The target is the host attachment protein from Hyphomicrobiaceae.

Target sequence: MKVDRTWILIADGSRARVLESHGPGSELVPVEDMSLTMELPPNRELETDRPGRSLESANPTRHAIESRTDPHRELKRKLAREIADKLEHCLRDRRFDHLAIVAPPGALGDLREALSKSLQAKVTAELAKDLVKIPQNDLPAHLAPIWGPSRSARG

Starting binder sequence: QSHYTEKGQYSVEINGKKATYWVFENENGDSYINIYIPEDGEMIQLDVEGTTVELYRYKNDDELYDEFEVDEDATPEEIVEKAKEYIEQ

Predicted starting complex, target first:
């Protein structure tokens, strides 16, 4: 009798939660101490030190096409590091055997940068989707692609 | 490690219920197919190696196993259609 514990991290740039699964078709059980939320302030708070906002609108063409920087970038990286730190602690406590990472591309990249080599070695799947808002009852259909072949990885 | 690449996502009907399946292949020609039936909460994996298909059914921590043979040139659709004979019993 062997039960592999897969932790499925579902995150975006501001929230993360972890579900535990014992394999394809098993129920998804929340890992209650692995829920993180970071409050992202409105863009105006990040821009309160900007003088002369009206001066930037003097060049409409430049104004319309140049703002591609995410003002929450460092906060999102910080969340990824907090997730990685909590996962590292849980790995040391031997709470899971495999890790699946489900996040939009930017958050997925941040997590890859933050995860230790030991954690990366546990990653069996990555899914570049934002599933944070998906109700738990609907998650199995979205998560079906994370499962590798039964004969190889679960042995 | 796994070098499998998702080759497609498809719809199928099993026991009169809608299901979705995903096809994965590696560079050696090995493949597997994940099938999910939302109405039943059932996950099925088909591990394809040559002409032998291993069928795993997963529901509520239960794992059921079967296997069957397919033609050497069977398509993923043909493999799934034959798998239905074992699922719909």
């Amino acid at each position: 009798m062997k039960v592999d514990r897969t932790w499925i991290l579902i995150a975006d740039g501001s929230r993360a939660r972890v579900l535990e699964s014992h394999g394809p078709g098993s129920e998804l059980v929340p890992v209650e101490d692995m829920s993180l939320t970071m409050e992202l302030p409105p863009n105006r708070e990040l821009e309160t030190d900007r003088p002369g906002r009206s001066l930037e609108s003097a060049n409409p063409t430049r104004h319309a096409i140049e703002s591609r920087t995410d003002p929450h970038r460092e906060l999102k990286r910080k969340l990824a590091r907090e997730i990685a730190d909590k996962l590292e602690h849980c790995l040391r406590d031997r709470r899971f055997d495999h890790l699946a990472i489900v996040a939009p591309p930017g958050a997925l990249g941040d997590l890859r940068e933050a995860l230790s080599k030991s954690l990366q070695a546990k990653v069996t799947a990555e899914l570049a989707k934002d599933l944070v808002k998906i109700p738990q009852n609907d998650l199995p259909a979205h998560l079906a692609p994370i499962w590798g072949p039964s004969r190889s990885a679960r042995g | 490690q796994s070098h499998y690449t998702e080759k497609g996502q498809y719809s199928v009907e099993i026991n009169g219920k809608k299901a979705t399946y995903w096809v994965f292949e590696n560079e050696n020609g090995d493949s597997y197919i994940n099938i999910y039936i939302p109405e039943d909460g059932e996950m099925i994996q088909l591990d394809v190696e040559g002409t032998t298909v291993e069928l795993y059914r997963y529901k509520n921590d239960d794992e059921l196993y079967d296997e069957f043979e397919v033609d050497e040139d069977a398509t993923p659709e043909e493999i799934v259609e034959k798998a239905k004979e074992y699922i719909e019993q």

Every structure and binding outcome described here is computed rather than measured.

## Design 1: Position 43

Bearing a change of methionine 43 to tyrosine, the binder is predicted to bind less strongly. Met43, on the binder's fourth strand, rests against the target's Pro24, Ala144 and Trp147, and with tyrosine the model finds no reliable pose. Those neighbors are largely nonpolar, so tyrosine's hydroxyl may be hard to accommodate.

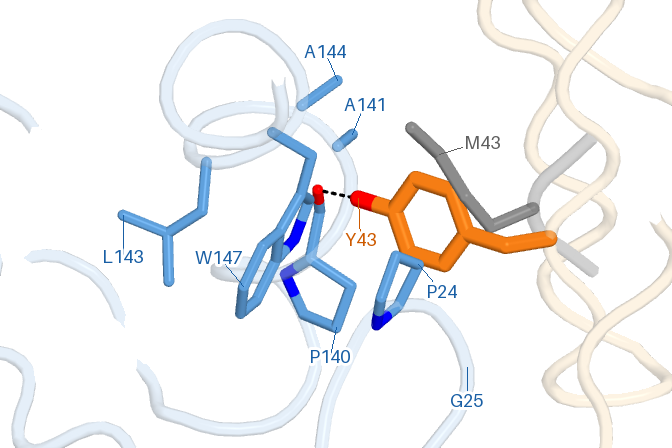
Methionine 43 to tyrosine near the target's Pro24, Ala144 and Trp147, with the old side chain gray, the new one orange and the target's residues blue. These views use one predicted model apiece and draw its polar contacts as dashes; the text counts only contacts that most of the models share.

## Design 2: Position 34

The binder with asparagine 34 changed to valine should bind far less avidly than the best design so far, still the starting one. From the third strand, Asn34 hydrogen-bonds to the target's backbone at Ala144 and Trp147. Valine's side chain cannot form such bonds, which may explain why the variant has no convincing pose.

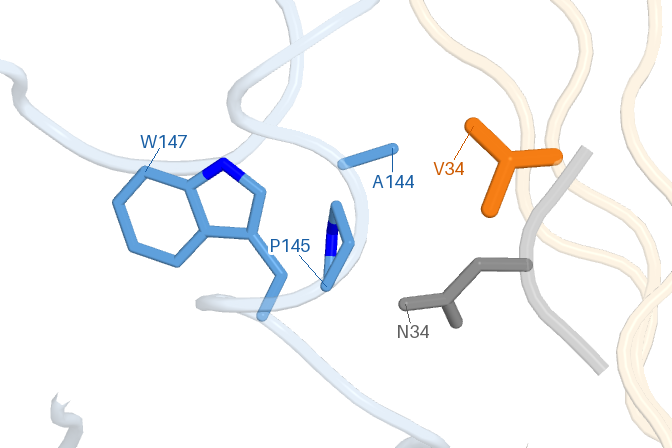
Asparagine 34 to valine, with the target's Ala144, Pro145 and Trp147.

## Design 3: Position 32

If tyrosine 32 is changed to serine, the best design so far is expected to remain much the better binder. Tyr32, also on the third strand, lies against Gly148 and Pro149 in a target loop. Aromatic rings pack well against glycine and proline, and serine is probably too small to cover them. The variant's placement is uncertain.

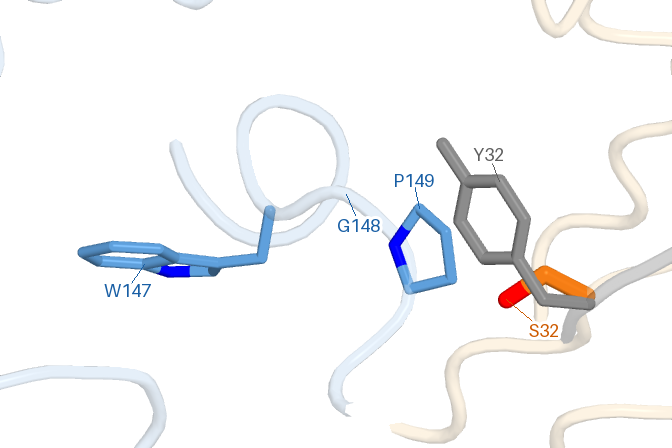
Tyrosine 32 to serine by the target's Gly148 and Pro149, with the variant laid onto the earlier pose.

## Design 4: Positions 45, 47 and 56

Changing glutamine 45 to serine, aspartate 47 to leucine and tyrosine 56 to arginine should put the binder far behind the best design so far. All three original residues meet the target's Ser150: Gln45 hydrogen-bonds to it, Asp47 bonds to its backbone, and Tyr56 leans against it. No dependable pose emerges, and the loss cannot be assigned to any one change.

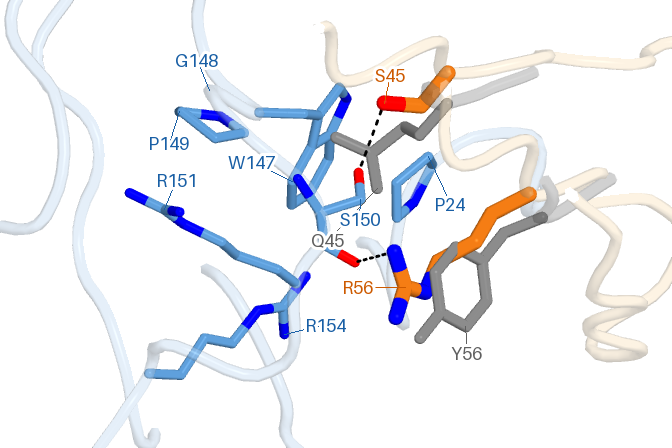
Glutamine 45 to serine and tyrosine 56 to arginine, around the target's Gly148, Pro149, Ser150 and Arg151.

## Design 5: Position 45

In this model, changing glutamine 45 to glutamate appears to leave the binder much worse at binding. Gln45, on the fourth strand, hydrogen-bonds to the target's Ser150 and the backbone of Gly148. Glutamate has nearly the same shape, but it is charged and cannot donate a hydrogen bond. Either difference could be why the complex no longer settles into a clear pose.

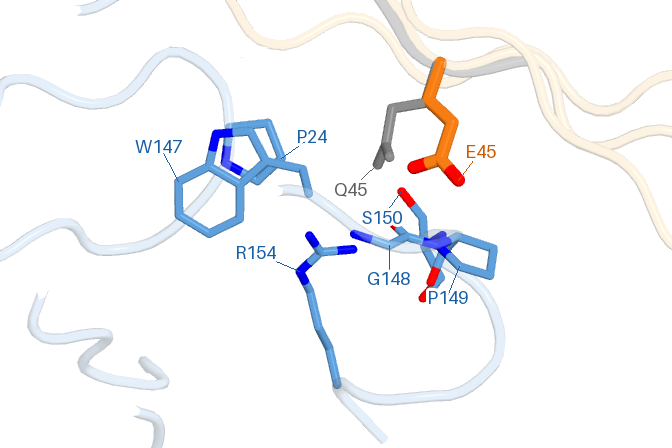
Glutamine 45 to glutamate near the target's Gly148 and Ser150, with the variant laid onto the earlier pose.

## Design 6: Position 58

Between the best design so far and a variant changing tyrosine 58 to arginine, the former is predicted to bind far better. Tyr58, on the fifth strand, links two target loops by packing against Pro24 and hydrogen-bonding to Ser150. Flexible, charged arginine is probably a poor substitute for a rigid ring with a hydroxyl, and it yields no reliable pose.

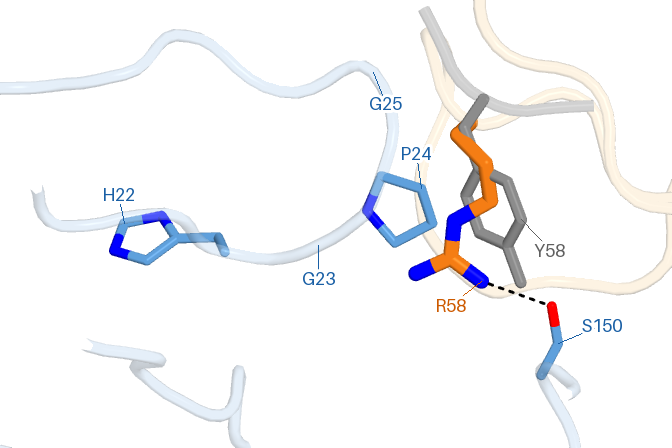
Tyrosine 58 to arginine, with the target's Pro24, Gly25 and Ser150.

## Design 7: Positions 24, 36 and 56

With phenylalanine 24 changed to tyrosine, tyrosine 36 to tryptophan and tyrosine 56 to phenylalanine, the binder is predicted to bind far less strongly. The original rings cover the target's Pro145, the Pro140 and Ala141 pair, and Ser150, respectively. Every replacement is aromatic, yet the pose becomes uncertain. Ring size or hydroxyl placement may matter, though these changes cannot be judged separately.

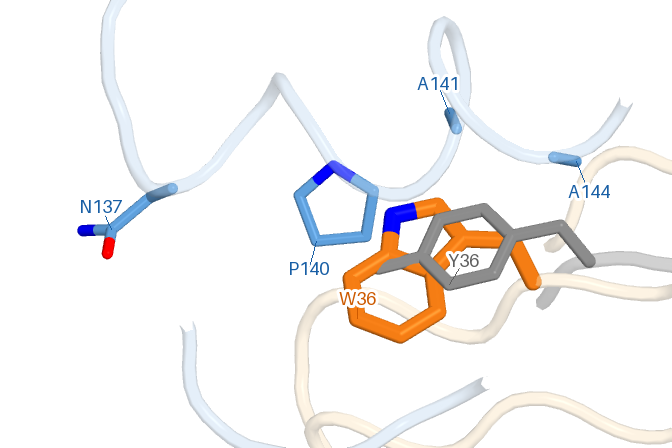
Tyrosine 36 to tryptophan beside the target's Pro140, Ala141 and Ala144.

## Design 8: Position 61

The binder with aspartate 61 changed to serine should bind much less avidly than the best design so far. Asp61 sits in a binder loop and only grazes the target's His22 and Ser26. The variant cannot be placed with confidence, which such faint contacts do not explain.

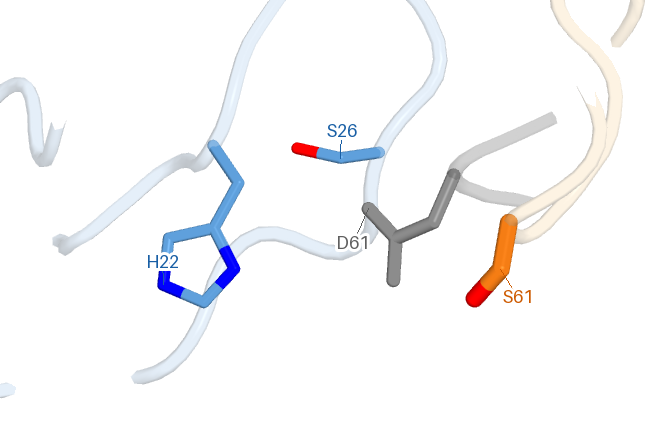
Aspartate 61 to serine, with the target's His22 and Ser26.

## Design 9: Position 61 again

If aspartate 61 becomes leucine, the best design so far is expected to stay far ahead. Leucine puts a nonpolar group at the edge of the interface, and no trustworthy pose results. The original light contact with the target's His22 and Ser26 again offers little explanation.

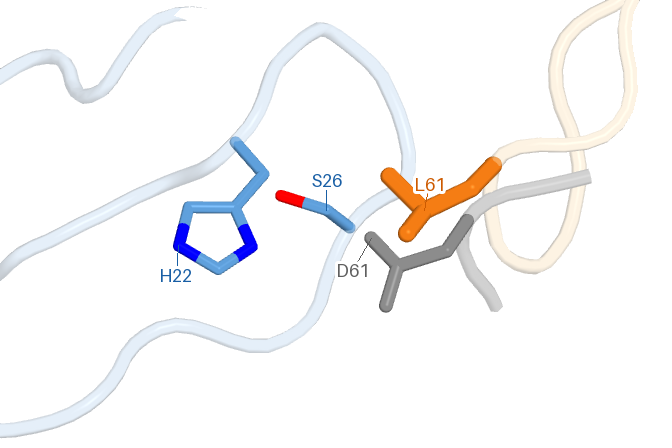
Aspartate 61 to leucine, with the target's His22 and Ser26.

## Design 10: Position 47

Changing aspartate 47 to methionine should put the binder far behind the best design so far. Asp47, on the fourth strand, touches the target's Pro149 and hydrogen-bonds to the backbone of Ser150 and Arg151. Methionine may give up those bonds without finding useful packing in return, although its uncertain pose leaves that open.

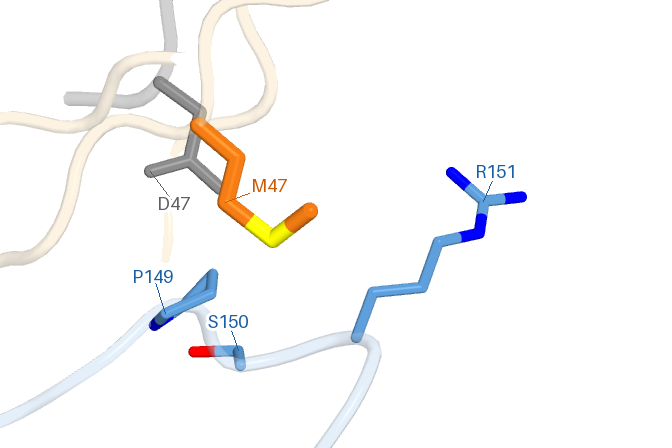
Aspartate 47 to methionine alongside the target's Pro149, Ser150 and Arg151.

## Design 11: Positions 34, 47 and 49

Changing asparagine 34 to methionine, aspartate 47 to glutamate and glutamate 49 to aspartate appears, in this model, to leave the binder worse at binding. Asn34 and Asp47 both bond to the target's backbone, while Glu49 only brushes its Arg151. Methionine removes an amide and the other changes shift the reach of the acids, so any could contribute. No clear pose is found.

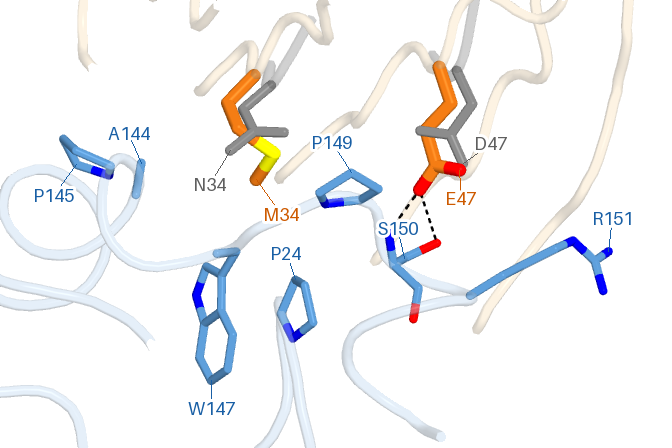
Aspartate 47 to glutamate and asparagine 34 to methionine, with target residues including Ala144, Trp147, Ser150 and Arg151.

## Design 12: Position 43 again

Between the best design so far and a variant changing methionine 43 to phenylalanine, the variant is predicted to bind far better. Phe43 meets the same target residues as methionine: Pro24, Ala144 and Trp147. Nearby, the binder's Gln45 gains packing against Pro149 and a hydrogen bond to the backbone of Ser150.

A rigid, nonpolar ring probably fills this spot more snugly. The contrast with design 1 also points to tyrosine's hydroxyl as the obstacle there. Phe43 is carried forward in the new best design so far.

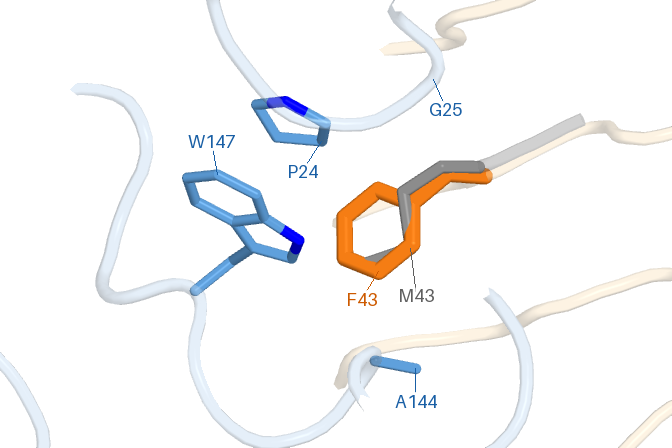
Methionine 43 to phenylalanine among the target's Pro24, Ala144 and Trp147.

## Design 13: Positions 4, 58 and 61

Bearing changes of tyrosine 4 to histidine, tyrosine 58 to phenylalanine and aspartate 61 to tryptophan, the binder is predicted to bind far less strongly. Tyr4 reaches from a loop to the target's Pro149, Tyr58 bonds to Ser150, and Asp61 now skims Gly25, Ser26 and Glu27. A smaller ring, a missing hydroxyl or added bulk could each be behind the unresolved pose.

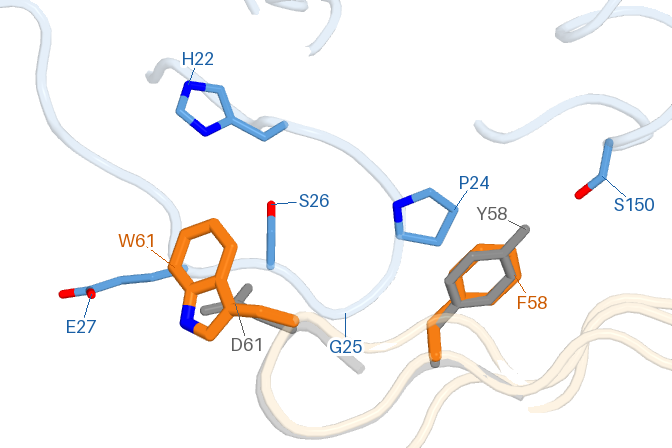
Aspartate 61 to tryptophan and tyrosine 58 to phenylalanine, near the target's Pro24, Gly25, Ser26 and Ser150.

## Design 14: Positions 41, 47 and 61

The binder with glycine 41 changed to alanine, aspartate 47 to leucine and aspartate 61 to serine should bind more avidly than the best design so far. Leu47 gives up aspartate's backbone hydrogen bonds and Pro149 contact and instead packs against the target's Arg151, which also gains a salt bridge with the binder's Glu54. Neither Ala41 nor Ser61 touches the target steadily.

Leucine may suit the nonpolar stem of arginine while leaving its charged tip to nearby acids, but no single change can take the credit. Leu47 and Ser61 both appeared in earlier designs that fared poorly, so context seems to matter. All three changes are carried forward.

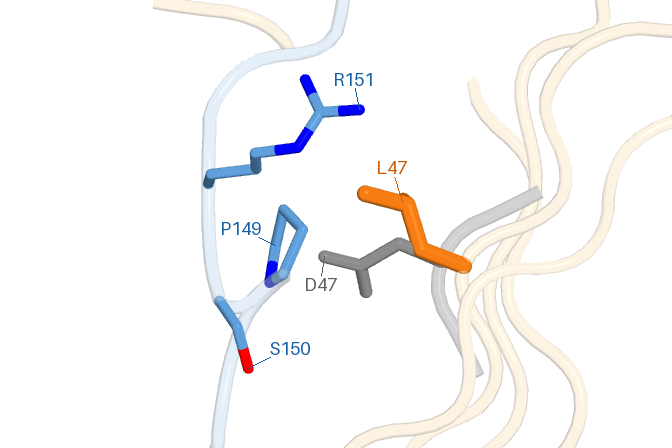
Aspartate 47 to leucine, with the target's Pro149, Ser150 and Arg151.

## Design 15: Positions 36, 59 and 60

If tyrosine 36 becomes asparagine, lysine 59 arginine and asparagine 60 threonine, the best design so far is expected to remain much the better binder. Tyr36 covers the target's Pro140 and Ala141, Lys59 grazes Gly25, and Asn60 bonds to Gly25 backbone to backbone. The variant has no dependable pose. Losing a ring over a nonpolar helix surface is a plausible cause, though it is not tested alone.

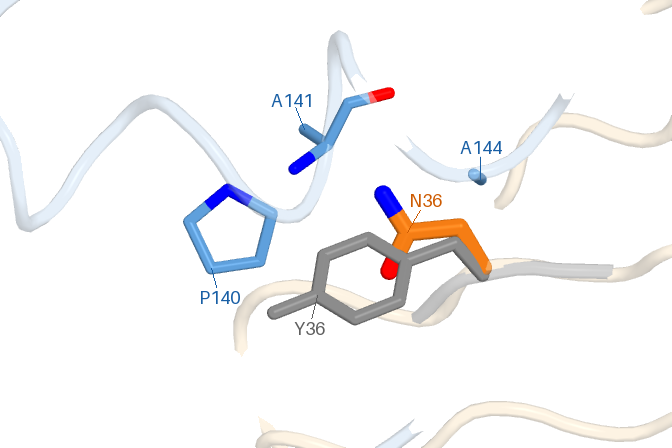
Tyrosine 36 to asparagine by the target's Pro140 and Ala141, with the variant laid onto the earlier pose.

## Design 16: Positions 45, 49 and 58

Changing glutamine 45 to glutamate, glutamate 49 to isoleucine and tyrosine 58 to phenylalanine should leave the binder far behind the best design so far. Glu49 by now forms a salt bridge with the target's Arg151, which isoleucine cannot make, and phenylalanine lacks the hydroxyl for bonding to Ser150. Glu45 was already unfavorable alone in design 5. The pose is uncertain, and all three may contribute.

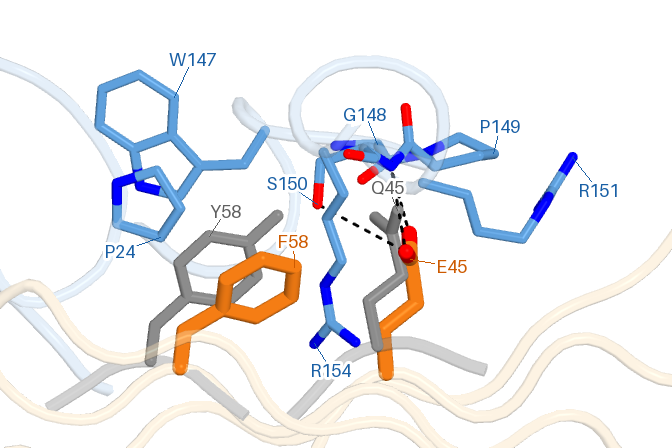
Glutamine 45 to glutamate and tyrosine 58 to phenylalanine, around the target's Pro24, Gly148 and Ser150.

## Design 17: Position 58 again

In this model, changing tyrosine 58 to aspartate appears to leave the binder much worse at binding. Asp58 makes only glancing contact with the target's Pro24, and the hydrogen bond to Ser150 disappears. With both arginine and aspartate faring poorly, the position seems to need tyrosine's shape and reach more than either charge.

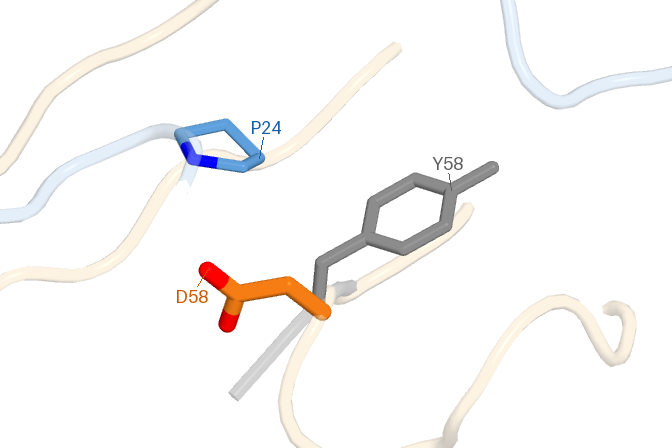
Tyrosine 58 to aspartate near the target's Pro24, with the old binder laid onto the new pose.

## Design 18: Positions 43, 54 and 60

Between the best design so far and a variant changing phenylalanine 43 to tyrosine, glutamate 54 to lysine and asparagine 60 to histidine, the former is predicted to bind far better. Tyr43 keeps contact with the target's Pro24 and Trp147 but loses Ala144, and His60 loses the backbone bond to Gly25. Lys54 gives up the salt bridge to Arg151 and merely brushes Arg154.

The binder's Leu47 and Glu49 also let go of Arg151. Charge repulsion may displace that arginine, though the changes are not separated.

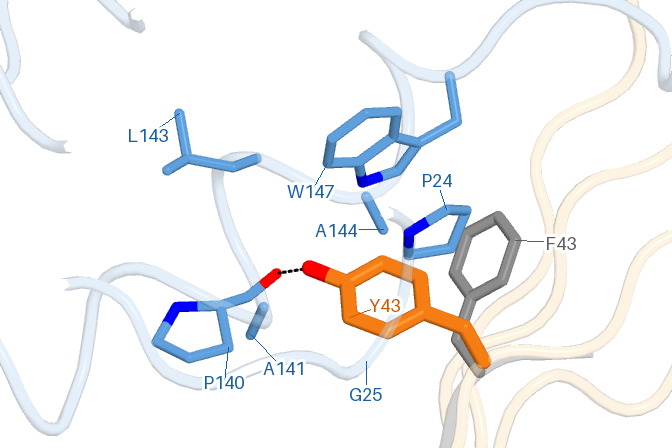
Phenylalanine 43 to tyrosine, with the target's Pro24, Ala144 and Trp147.

## What this target wants

The best overall is design 14, which carries Ala41, Phe43, Leu47 and Ser61. It has a confidently modelled interface and is predicted to bind far better than the starting binder.

Final binder sequence: QSHYTEKGQYSVEINGKKATYWVFENENGDSYINIYIPEDAEFIQLLVEGTTVELYRYKNSDELYDEFEVDEDATPEEIVEKAKEYIEQ

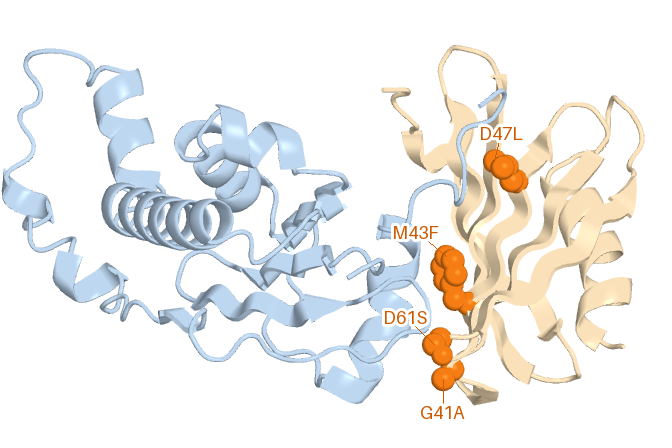
The final complex, with the target pale blue, the binder pale orange and the side chains that differ from the start as orange spheres.

The predictions favor a sheet of aromatic side chains over the target's prolines and small residues. The clearest preference is for phenylalanine at binder position 43, against the target's Pro24, Ala144 and Trp147. The binder's Tyr36, Trp22 and Phe24 cover the helical stretch from Pro140 to Pro145, while Tyr4 and Tyr32 meet Pro149 and Tyr56 meets Ser150. Of these supporting rings, only Tyr32 is tested alone.

They also favor well-placed hydrogen bonds: neutral amides at binder positions 34 and 45 for the target's exposed backbone, and tyrosine at 58 to link Pro24 with Ser150. Around the target's Arg151, the preferred arrangement is the binder's Leu47 with Glu49 and Glu54, although that evidence comes from combined changes.

The predictions argue against tyrosine at binder position 43, a small residue at 32, nonpolar residues at 34, methionine at 47 and charges at 45 or 58. More tentatively, they discourage a positive charge at 54, beside the target's arginines.